Fitting a nanobody to a phosphoglycerate mutase

This site on Schleiferilactobacillus phosphoglycerate mutase poses a mixed chemical problem. A helix exposes methionine, leucine and tryptophan, which suit nonpolar partners, while the adjoining loop presents an arginine, a threonine and backbone groups that need polar partners when water is displaced. All structures and binding effects described here are computed predictions, not measurements.

Target sequence: MDIYLMRHGETRANRDNIIQGDSNAPWAQLTAAGRAQAASARERLAALAPTQIFCSPLDRTQETLQLAVGNVPVTFDTRMREINYGCFQGRTQTWVKMLYPEWWHEAAGNVRAGYESFAGGESFTAVTQRAMAFLRSIPEQPGPVLVVTHGYVIRSAVAGILGVPETGTLREPPNVSLTKISRDCDNFAVWYYGR

Starting nanobody: QVQLQESGGGLVQAGGSLRLTCALSERSISDFALGWFRQPPGKEREFVASLQRVSGSTHYTDSVKGRFTISRDNAENTLYLQMNSLKTEDTAVYYCAALDESSGSPADDLEYWGQGTQVTVSS

Backbone model:
């Protein structure tokens, strides 16, 4: 069963390096460029012809889905929401680097594992666990599956499949990119990342 | 409106030293958390060092620890970066930054950036 993970379109937070997490605040909404990105994927996703569509419940993923696929039957699943970064949400990356550099991981371009002991929110392991549980729960049926989700969720799921650390190994996939995986029973394969 | 101006960049041989200066205008340097960032050729801007507003605590990225020193002079309203034992990997445009922590909203944090000064370390 082929599964395509799509990252939402650009948000102000992506553009301005704000840690958006699972927020629907105004700075976590799609930009005009983000909406154009999503709309430009419409022909590619129509050609894919997904038979099952899942979406994170966040505003930016819902708007991306509507622009990229149109008004179609979709299953929302909270396991596909972005990581909650706790009190770092709404802060710029610069803010974390300057005030809490011990919680910044330069090689990963993200906060450091264990940050939730300080900031609250979700551990990286908790996100990997819920993302993998979701992927195992998808009904095995003919035709491709589309999942509209977030940058860290895609990175976390692929890291989980490959058996590598959640951070420092994979970079964030581009907005509106596709990551192709396949599931055969209990076995996953990664075909490509962020295309 | 706060303005930051870097100076002291230039060409230096590996093993040499440079001192970067960042002059702040309009407001006291003591009102801000302060930092130095750099952008190596073809790479994204990266953290180098910070100086906490109240505590005066300093932090450094691992690649510069023991070689670089961040400091400030409140009377001169100036931030410094002393760079010793320079390596070719230190070649970058260096930026000073000031962060105004007085915002009541996370998204309202005010970041002020200088225009950058080029540091080139030759072998």
């Amino acid at each position: 069963m082929d599964i395509y993970l799509m990252r939402h379109g650009e948000t102000r937070a992506n553009r301005d390096n704000i840690i958006q997490g699972d927020s629907n605040a105004p700075w976590a909404q799609l930009t005009a460029a983000g909406r154009a990105q999503a709309a430009s994927a419409r022909e590619r996703l129509a050609a894919l012809a997904p038979t099952q569509i899942f979406c994170s419940p966040l505003d930016r993923t819902q708007e991306t889905l509507q622009l990229a696929v149109g008004n179609v039957p979709v299953t929302f699943d909270t396991r596909m929401r972005e990581i909650n970064y706790g009190c770092f949400q709404g802060r710029t990356q610069t803010w974390v680097k300057m005030l809490y550099p011990e919680w910044w991981h330069e090689a990963a371009g993200n906060v450091r594992a264990g940050y939730e002991s300080f900031a609250g929110g979700e551990s990286f392991t908790a996100v990997t666990q819920r993302a993998m549980a979701f992927l195992r729960s998808i009904p095995e049926q003919p035709g491709p599956v589309l999942v509209v989700t977030h940058g860290y969720v895609i990175r976390s799921a692929v890291a989980g499949i490959l058996g590598v650390p959640e951070t420092g190994t994979l970079r964030e996939p581009p907005n509106v990119s596709l990551t192709k995986i396949s599931r055969d029973c209990d076995n996953f394969a990664v075909w490509y990342y962020g295309r | 409106q706060v303005q930051l101006q870097e100076s002291g960049g230039g060409l230096v041989q590996a093993g040499g030293s440079l001192r970067l200066t960042c002059a702040l205008s309009e407001r006291s340097i003591s009102d801000f958390a302060l930092g130095w960032f750099r952008q190596p050729p073809g790479k994204e801007r990266e953290f180098v060092a910070s100086l906490q507003r109240v505590s005066g605590s300093t932090h450094y990225t691992d690649s510069v620890k023991g070689r670089f020193t961040i400091s400030r002079d409140n009377a001169e309203n100036t931030l410094y970066l002393q760079m010793n034992s320079l390596k070719t990997e230190d070649t970058a445009v260096y930026y000073c930054a000031a962060l105004d922590e007085s915002s009541g909203s996370p998204a309202d944090d005010l970041e002020y950036w200088g225009q950058g000064t080029q540091v080139t370390v030759s072998s």

Numbering is sequential along each chain, with no antibody scheme. Initially, binder F37, F47, L99 and W113 lie against the target helix, while binder S50 and Q52 hydrogen-bond to its backbone. Binder D109 forms a salt bridge with target R91, and binder E111 hydrogen-bonds to target T92. Both chains have an L99. Every change is made in the binder, starting from the reference, meaning the best design so far.

1. Problem: What does A107G, in CDR3, do? Solution: It is expected to enhance affinity and becomes the reference. The alanine only grazes target R12 and G90, whereas the glycine makes a backbone-to-backbone hydrogen bond with G90. Binder G104 and E111 gain hydrogen bonds to target R91 and T94, respectively, and binder D109 meets target W95. Removing the methyl group probably lets the two loops fit more closely.

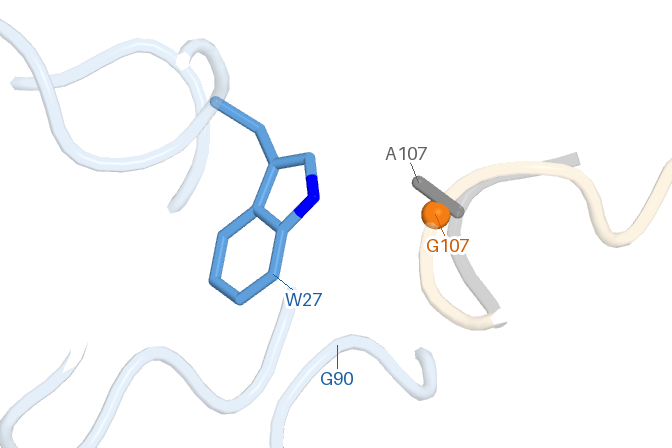
A107G near target W27 and G90, with the old side chain gray, the new residue orange and the target blue. Dashes in these pictures mark polar contacts in a single prediction; only those that persist from model to model count as bonds in the text.

2. Problem: How does S103P, also in CDR3, fare? Solution: It is predicted to be harmless but no help, so the reference stands. Neither residue touches the target consistently. Proline's restricted backbone seems tolerated, although binder G104 loses its hydrogen bond to target R91.

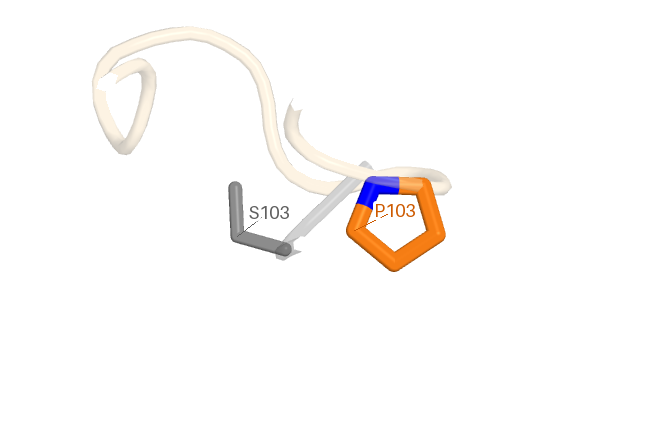
S103P, with the old binder laid onto the new pose and no target residue near enough to draw.

3. Problem: What follows from Q52R+S103P+S105E, spanning CDR2 and CDR3? Solution: The modelled interaction gets stronger, and all three changes carry forward. Binder R52 keeps glutamine's hydrogen bond to the backbone of target L99 and also packs against that residue. Binder P103 makes no lasting contact, and E105, like the serine, only brushes target R91. The added packing or a negative charge near R91 may help, but neither is tested alone.

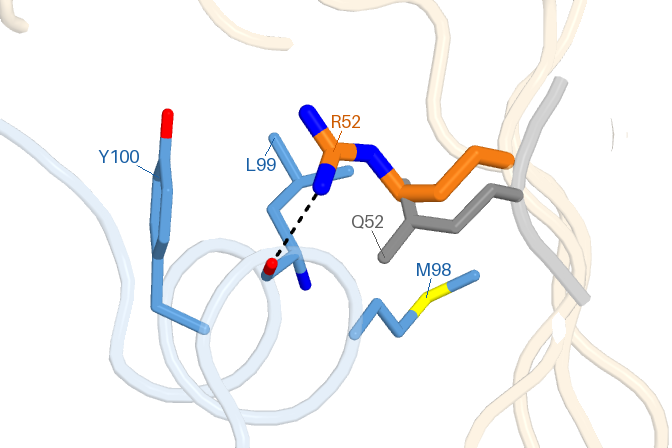
Q52R beside target M98, L99 and Y100.

4. Problem: How does G104S+G107R+D109A, all in CDR3, compare with the reference? Solution: It is expected to reduce affinity and is dropped. Binder R107 rests on target W27 without glycine's hydrogen bond to G90. Binder A109 cannot form the salt bridge to target R91 and scarcely reaches W95, while binder S104 loses a faint contact with R91. Either lost polar interaction could account for the decline.

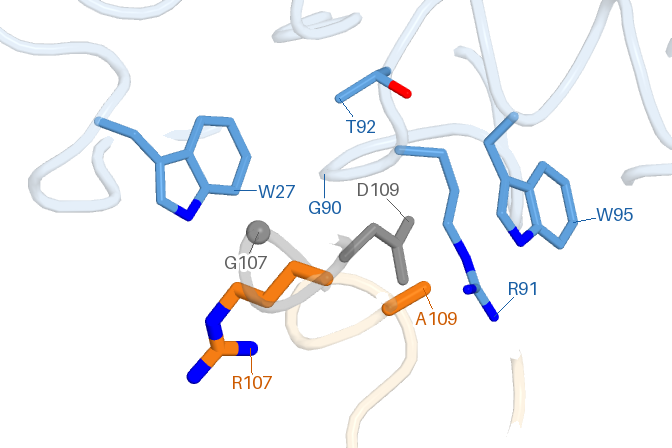
G107R and D109A with target W27, G90, R91, T92 and W95.

5. Problem: What happens with L34A+R52N+S102G+E111G, across all three CDRs? Solution: This candidate is far less likely to bind, by the model, and is discarded. It has no reliable bound structure, so only the old contacts offer clues. Glycine cannot supply binder E111's side-chain hydrogen bonds to target T92 and T94, and asparagine may be too short to replace binder R52 against target L99. Binder L34 and S102 have only marginal contacts to lose.

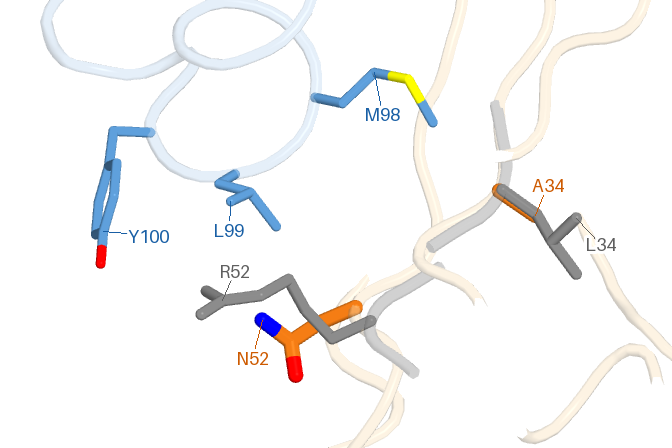
R52N and L34A with target M98, L99 and Y100.

6. Problem: What is the effect of L34F+G35K+R52I+A97Y, again across the CDRs? Solution: It is predicted to be very harmful, and the reference stays. The model cannot place this candidate with confidence. In the reference, binder L34, G35 and A97 all skim target M98, so larger side chains may crowd that methionine. Isoleucine also lacks the donor groups with which binder R52 bonds to the target backbone.

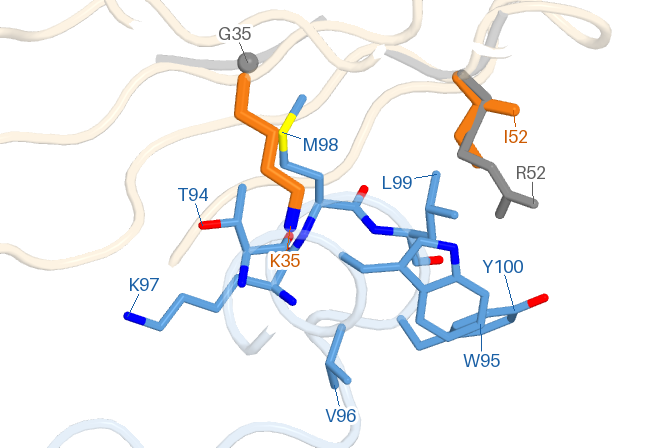
R52I and G35K laid onto the earlier design's pose, beside target T94 through Y100.

7. Problem: Where does L99I+P106G+G107A, in CDR3, lead? Solution: The modelled interaction gets weaker, so nothing is kept. Binder I99 retains target W95 and M98 but trades target L99 for T94. Binder G106 loses most of proline's contact with target G90, and binder D109 stops packing against target R91. Binder A107 touches target W27 and here keeps the G90 hydrogen bond, so altered packing or a looser loop seems the likelier cause.

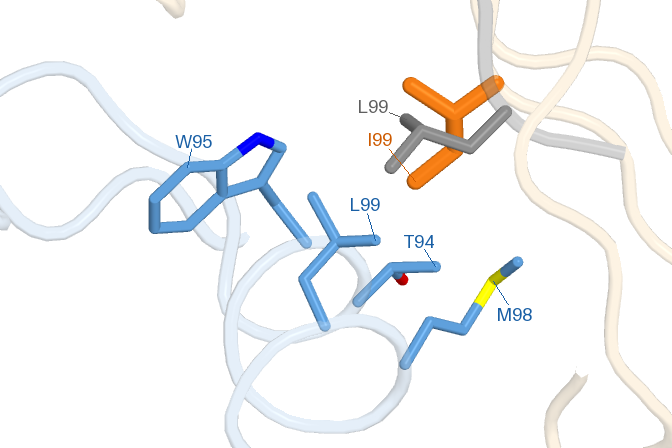
L99I among target T94, W95, M98 and L99.

8. Problem: What does the CDR3 change L99F do alone? Solution: It is expected to reduce affinity sharply and is rejected. The binder's leucine nestles among target W95, M98 and L99, whereas phenylalanine yields no trustworthy placement. Both are hydrophobic, which suggests that the larger, rigid ring is a poor shape for this patch.

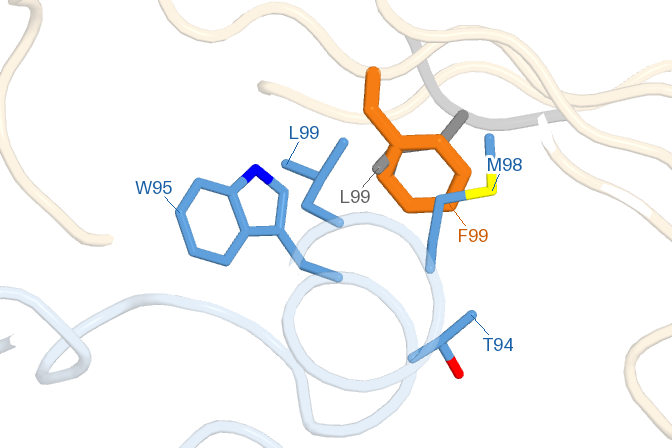
L99F with target T94, W95, M98 and L99.

9. Problem: How does E101D+G104D+G107S, within CDR3, turn out? Solution: It is less likely to bind, by the model, and is set aside. Binder D101 still meets target L99, but binder D104 has no stable partner, and S107 exchanges the hydrogen bond to target G90 for contact with W27. Binder D109 also loses packing against target R91 and W95. Replacing the glycines may reshape the loop unfavorably.

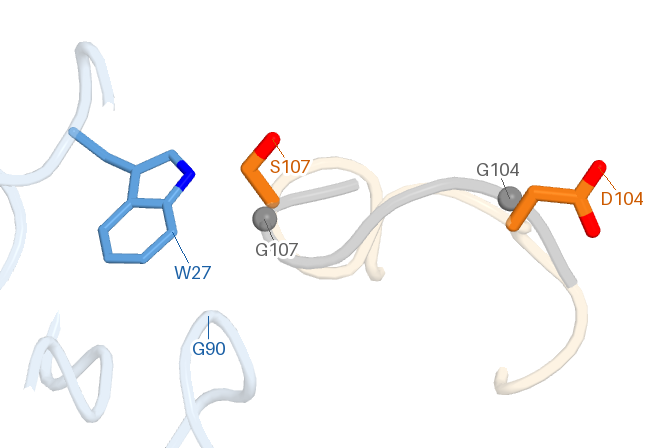
G107S and G104D with target W27 and G90.

10. Problem: What comes of F32Y, in CDR1? Solution: Predicted affinity is essentially unchanged, and F32 stays. Neither ring engages the target steadily, so the added hydroxyl has no evident partner there. Hydrogen bonds appear elsewhere, from binder G107 to target R12 and from binder D109 to the backbone of target T92, without a clear benefit.

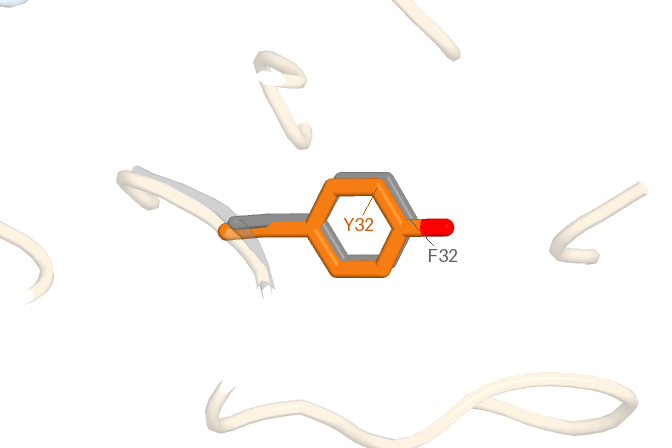
F32Y, with no target residue close enough to show.

11. Problem: What results from L34S+S55G+S102E+L110K, spread over the CDRs? Solution: The set is predicted to be helpful and becomes the reference. Binder S34 grazes target M98 as leucine does, and the other three new residues make no persistent contact, so their own contacts do not explain the gain. Elsewhere, binder F37 and L99 gain packing with target T94, and binder P103 with target R91, while binder P106 leaves target G90. The benefit may be indirect.

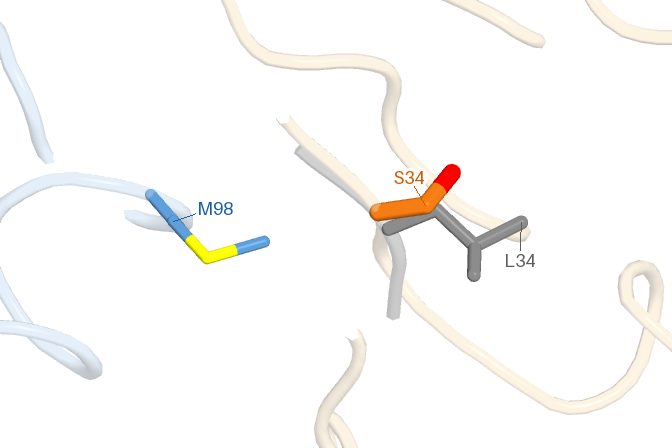
L34S next to target M98.

12. Problem: How does the CDR3 set A97G+L99H+G104A+D109R perform? Solution: The modelled interaction gets much weaker, and the reference holds. No dependable complex emerges. Histidine puts a polar ring where binder L99 meets the helix's nonpolar face, and arginine replaces the salt-bridging D109 with a charge that should repel target R91. Binder G104's backbone bond to R91 and A97's light contact with target M98 are also at risk, so no single change can take the blame.

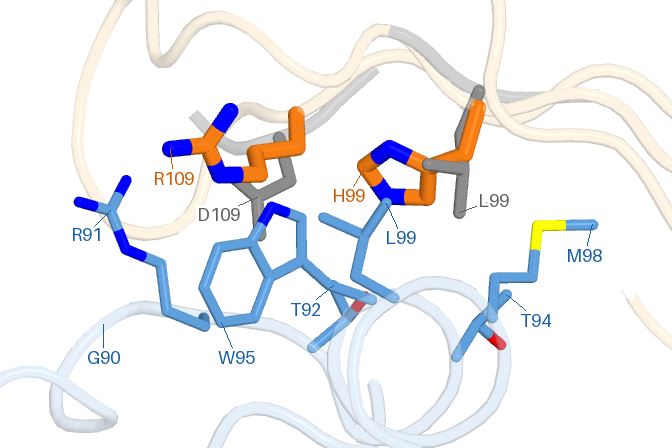
L99H and D109R with target G90, R91, T92, T94, W95, M98 and L99.

13. Problem: What does S50T, in CDR2, do? Solution: It is predicted to be harmless, with no advantage, so S50 remains. Both residues lie against target M98 and hydrogen-bond to its backbone. The shared hydroxyl probably preserves that bond, with room for the extra methyl group.

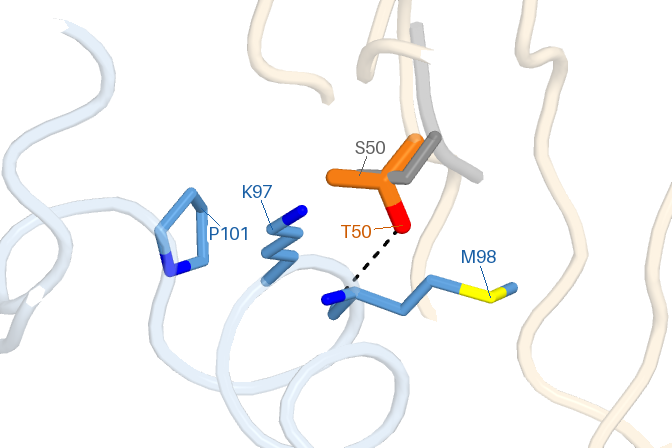
S50T beside target K97, M98 and P101.

14. Problem: What follows from R52Q+E105D+G107P+E111D, in CDR2 and CDR3? Solution: It is expected to reduce affinity greatly and is not retained. Binder Q52 touches target L99 without hydrogen-bonding, and binder D105 loses the backbone bond that E105 makes to target R91. Binder P107, which has no amide hydrogen, packs against the target loop but lacks glycine's bonds to target R12 and G90. Binder D111 bonds to both target T92 and T94, making it a less likely culprit.

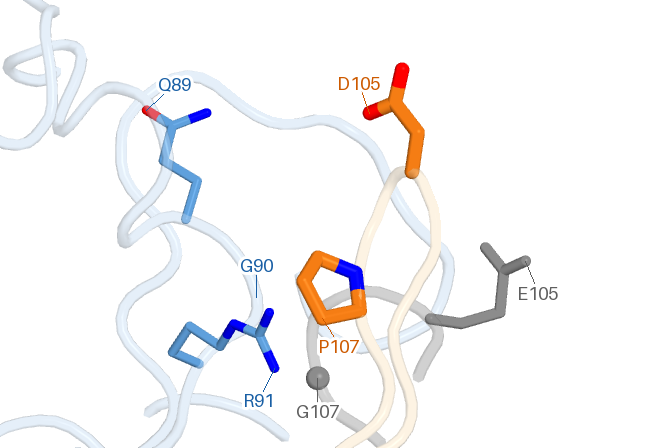
G107P and E105D near target Q89, G90 and R91, with the old binder laid onto the new pose.

15. Problem: How does E101P+P106I+G107L+D108N, in CDR3, fare? Solution: It is much less likely to bind, by the model, and the reference is kept. Binder I106 and L107 both lie against target W27, but the backbone hydrogen bonds from these positions to target W27, R12 and G90 vanish. Binder P101 hardly reaches target L99, position 108 stays out of contact, and binder S50 loses its bond to target M98. Nonpolar bulk apparently cannot make up for these losses.

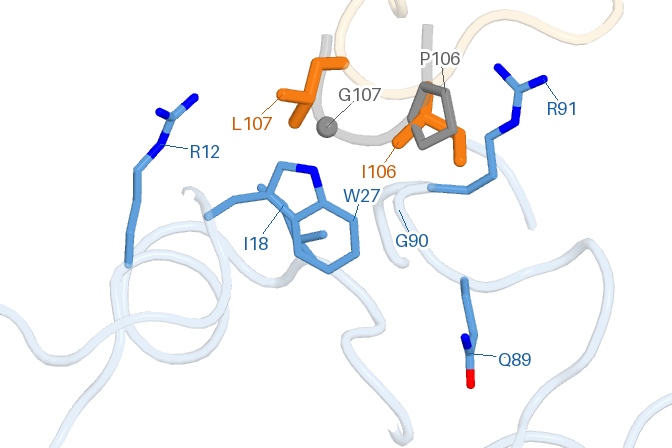
P106I and G107L among target R12, I18, W27, Q89, G90 and R91.

The best design overall is candidate 11, which carries L34S+Q52R+S55G+S102E+S103P+S105E+A107G+L110K relative to the start and is predicted to bind far better.

Final sequence: QVQLQESGGGLVQAGGSLRLTCALSERSISDFASGWFRQPPGKEREFVASLRRVGGSTHYTDSVKGRFTISRDNAENTLYLQMNSLKTEDTAVYYCAALDEEPGEPGDDKEYWGQGTQVTVSS

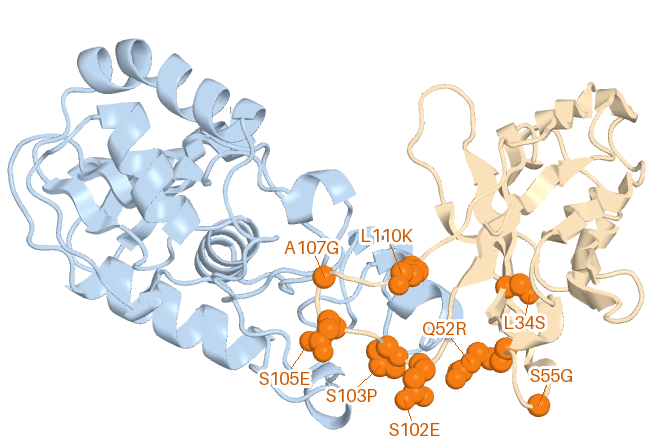
The final complex, with the target pale blue, the binder pale orange and side chains that differ from the start as orange spheres.

Against the target helix, the predictions favor close-fitting nonpolar side chains: aromatic binder F37, F47 and W113, and leucine at binder position 99, where phenylalanine alone is very costly. They also favor hydrogen-bond donors for the backbone of target M98 and L99, supplied by serine or threonine at binder position 50 and arginine at 52.

Against the target loops, they favor glycine at binder position 107, the only individually demonstrated gain, within a stretch from 104 to 107 whose backbone bonds to target R91, W27, R12 and G90. Acidic side chains at binder 109 and 111 suit target R91 and T92, respectively.

The predictions argue against larger residues at binder 107, rings at 99, removing the acids at 109 and 111, and crowding target M98, though most of these warnings rest on changes made together.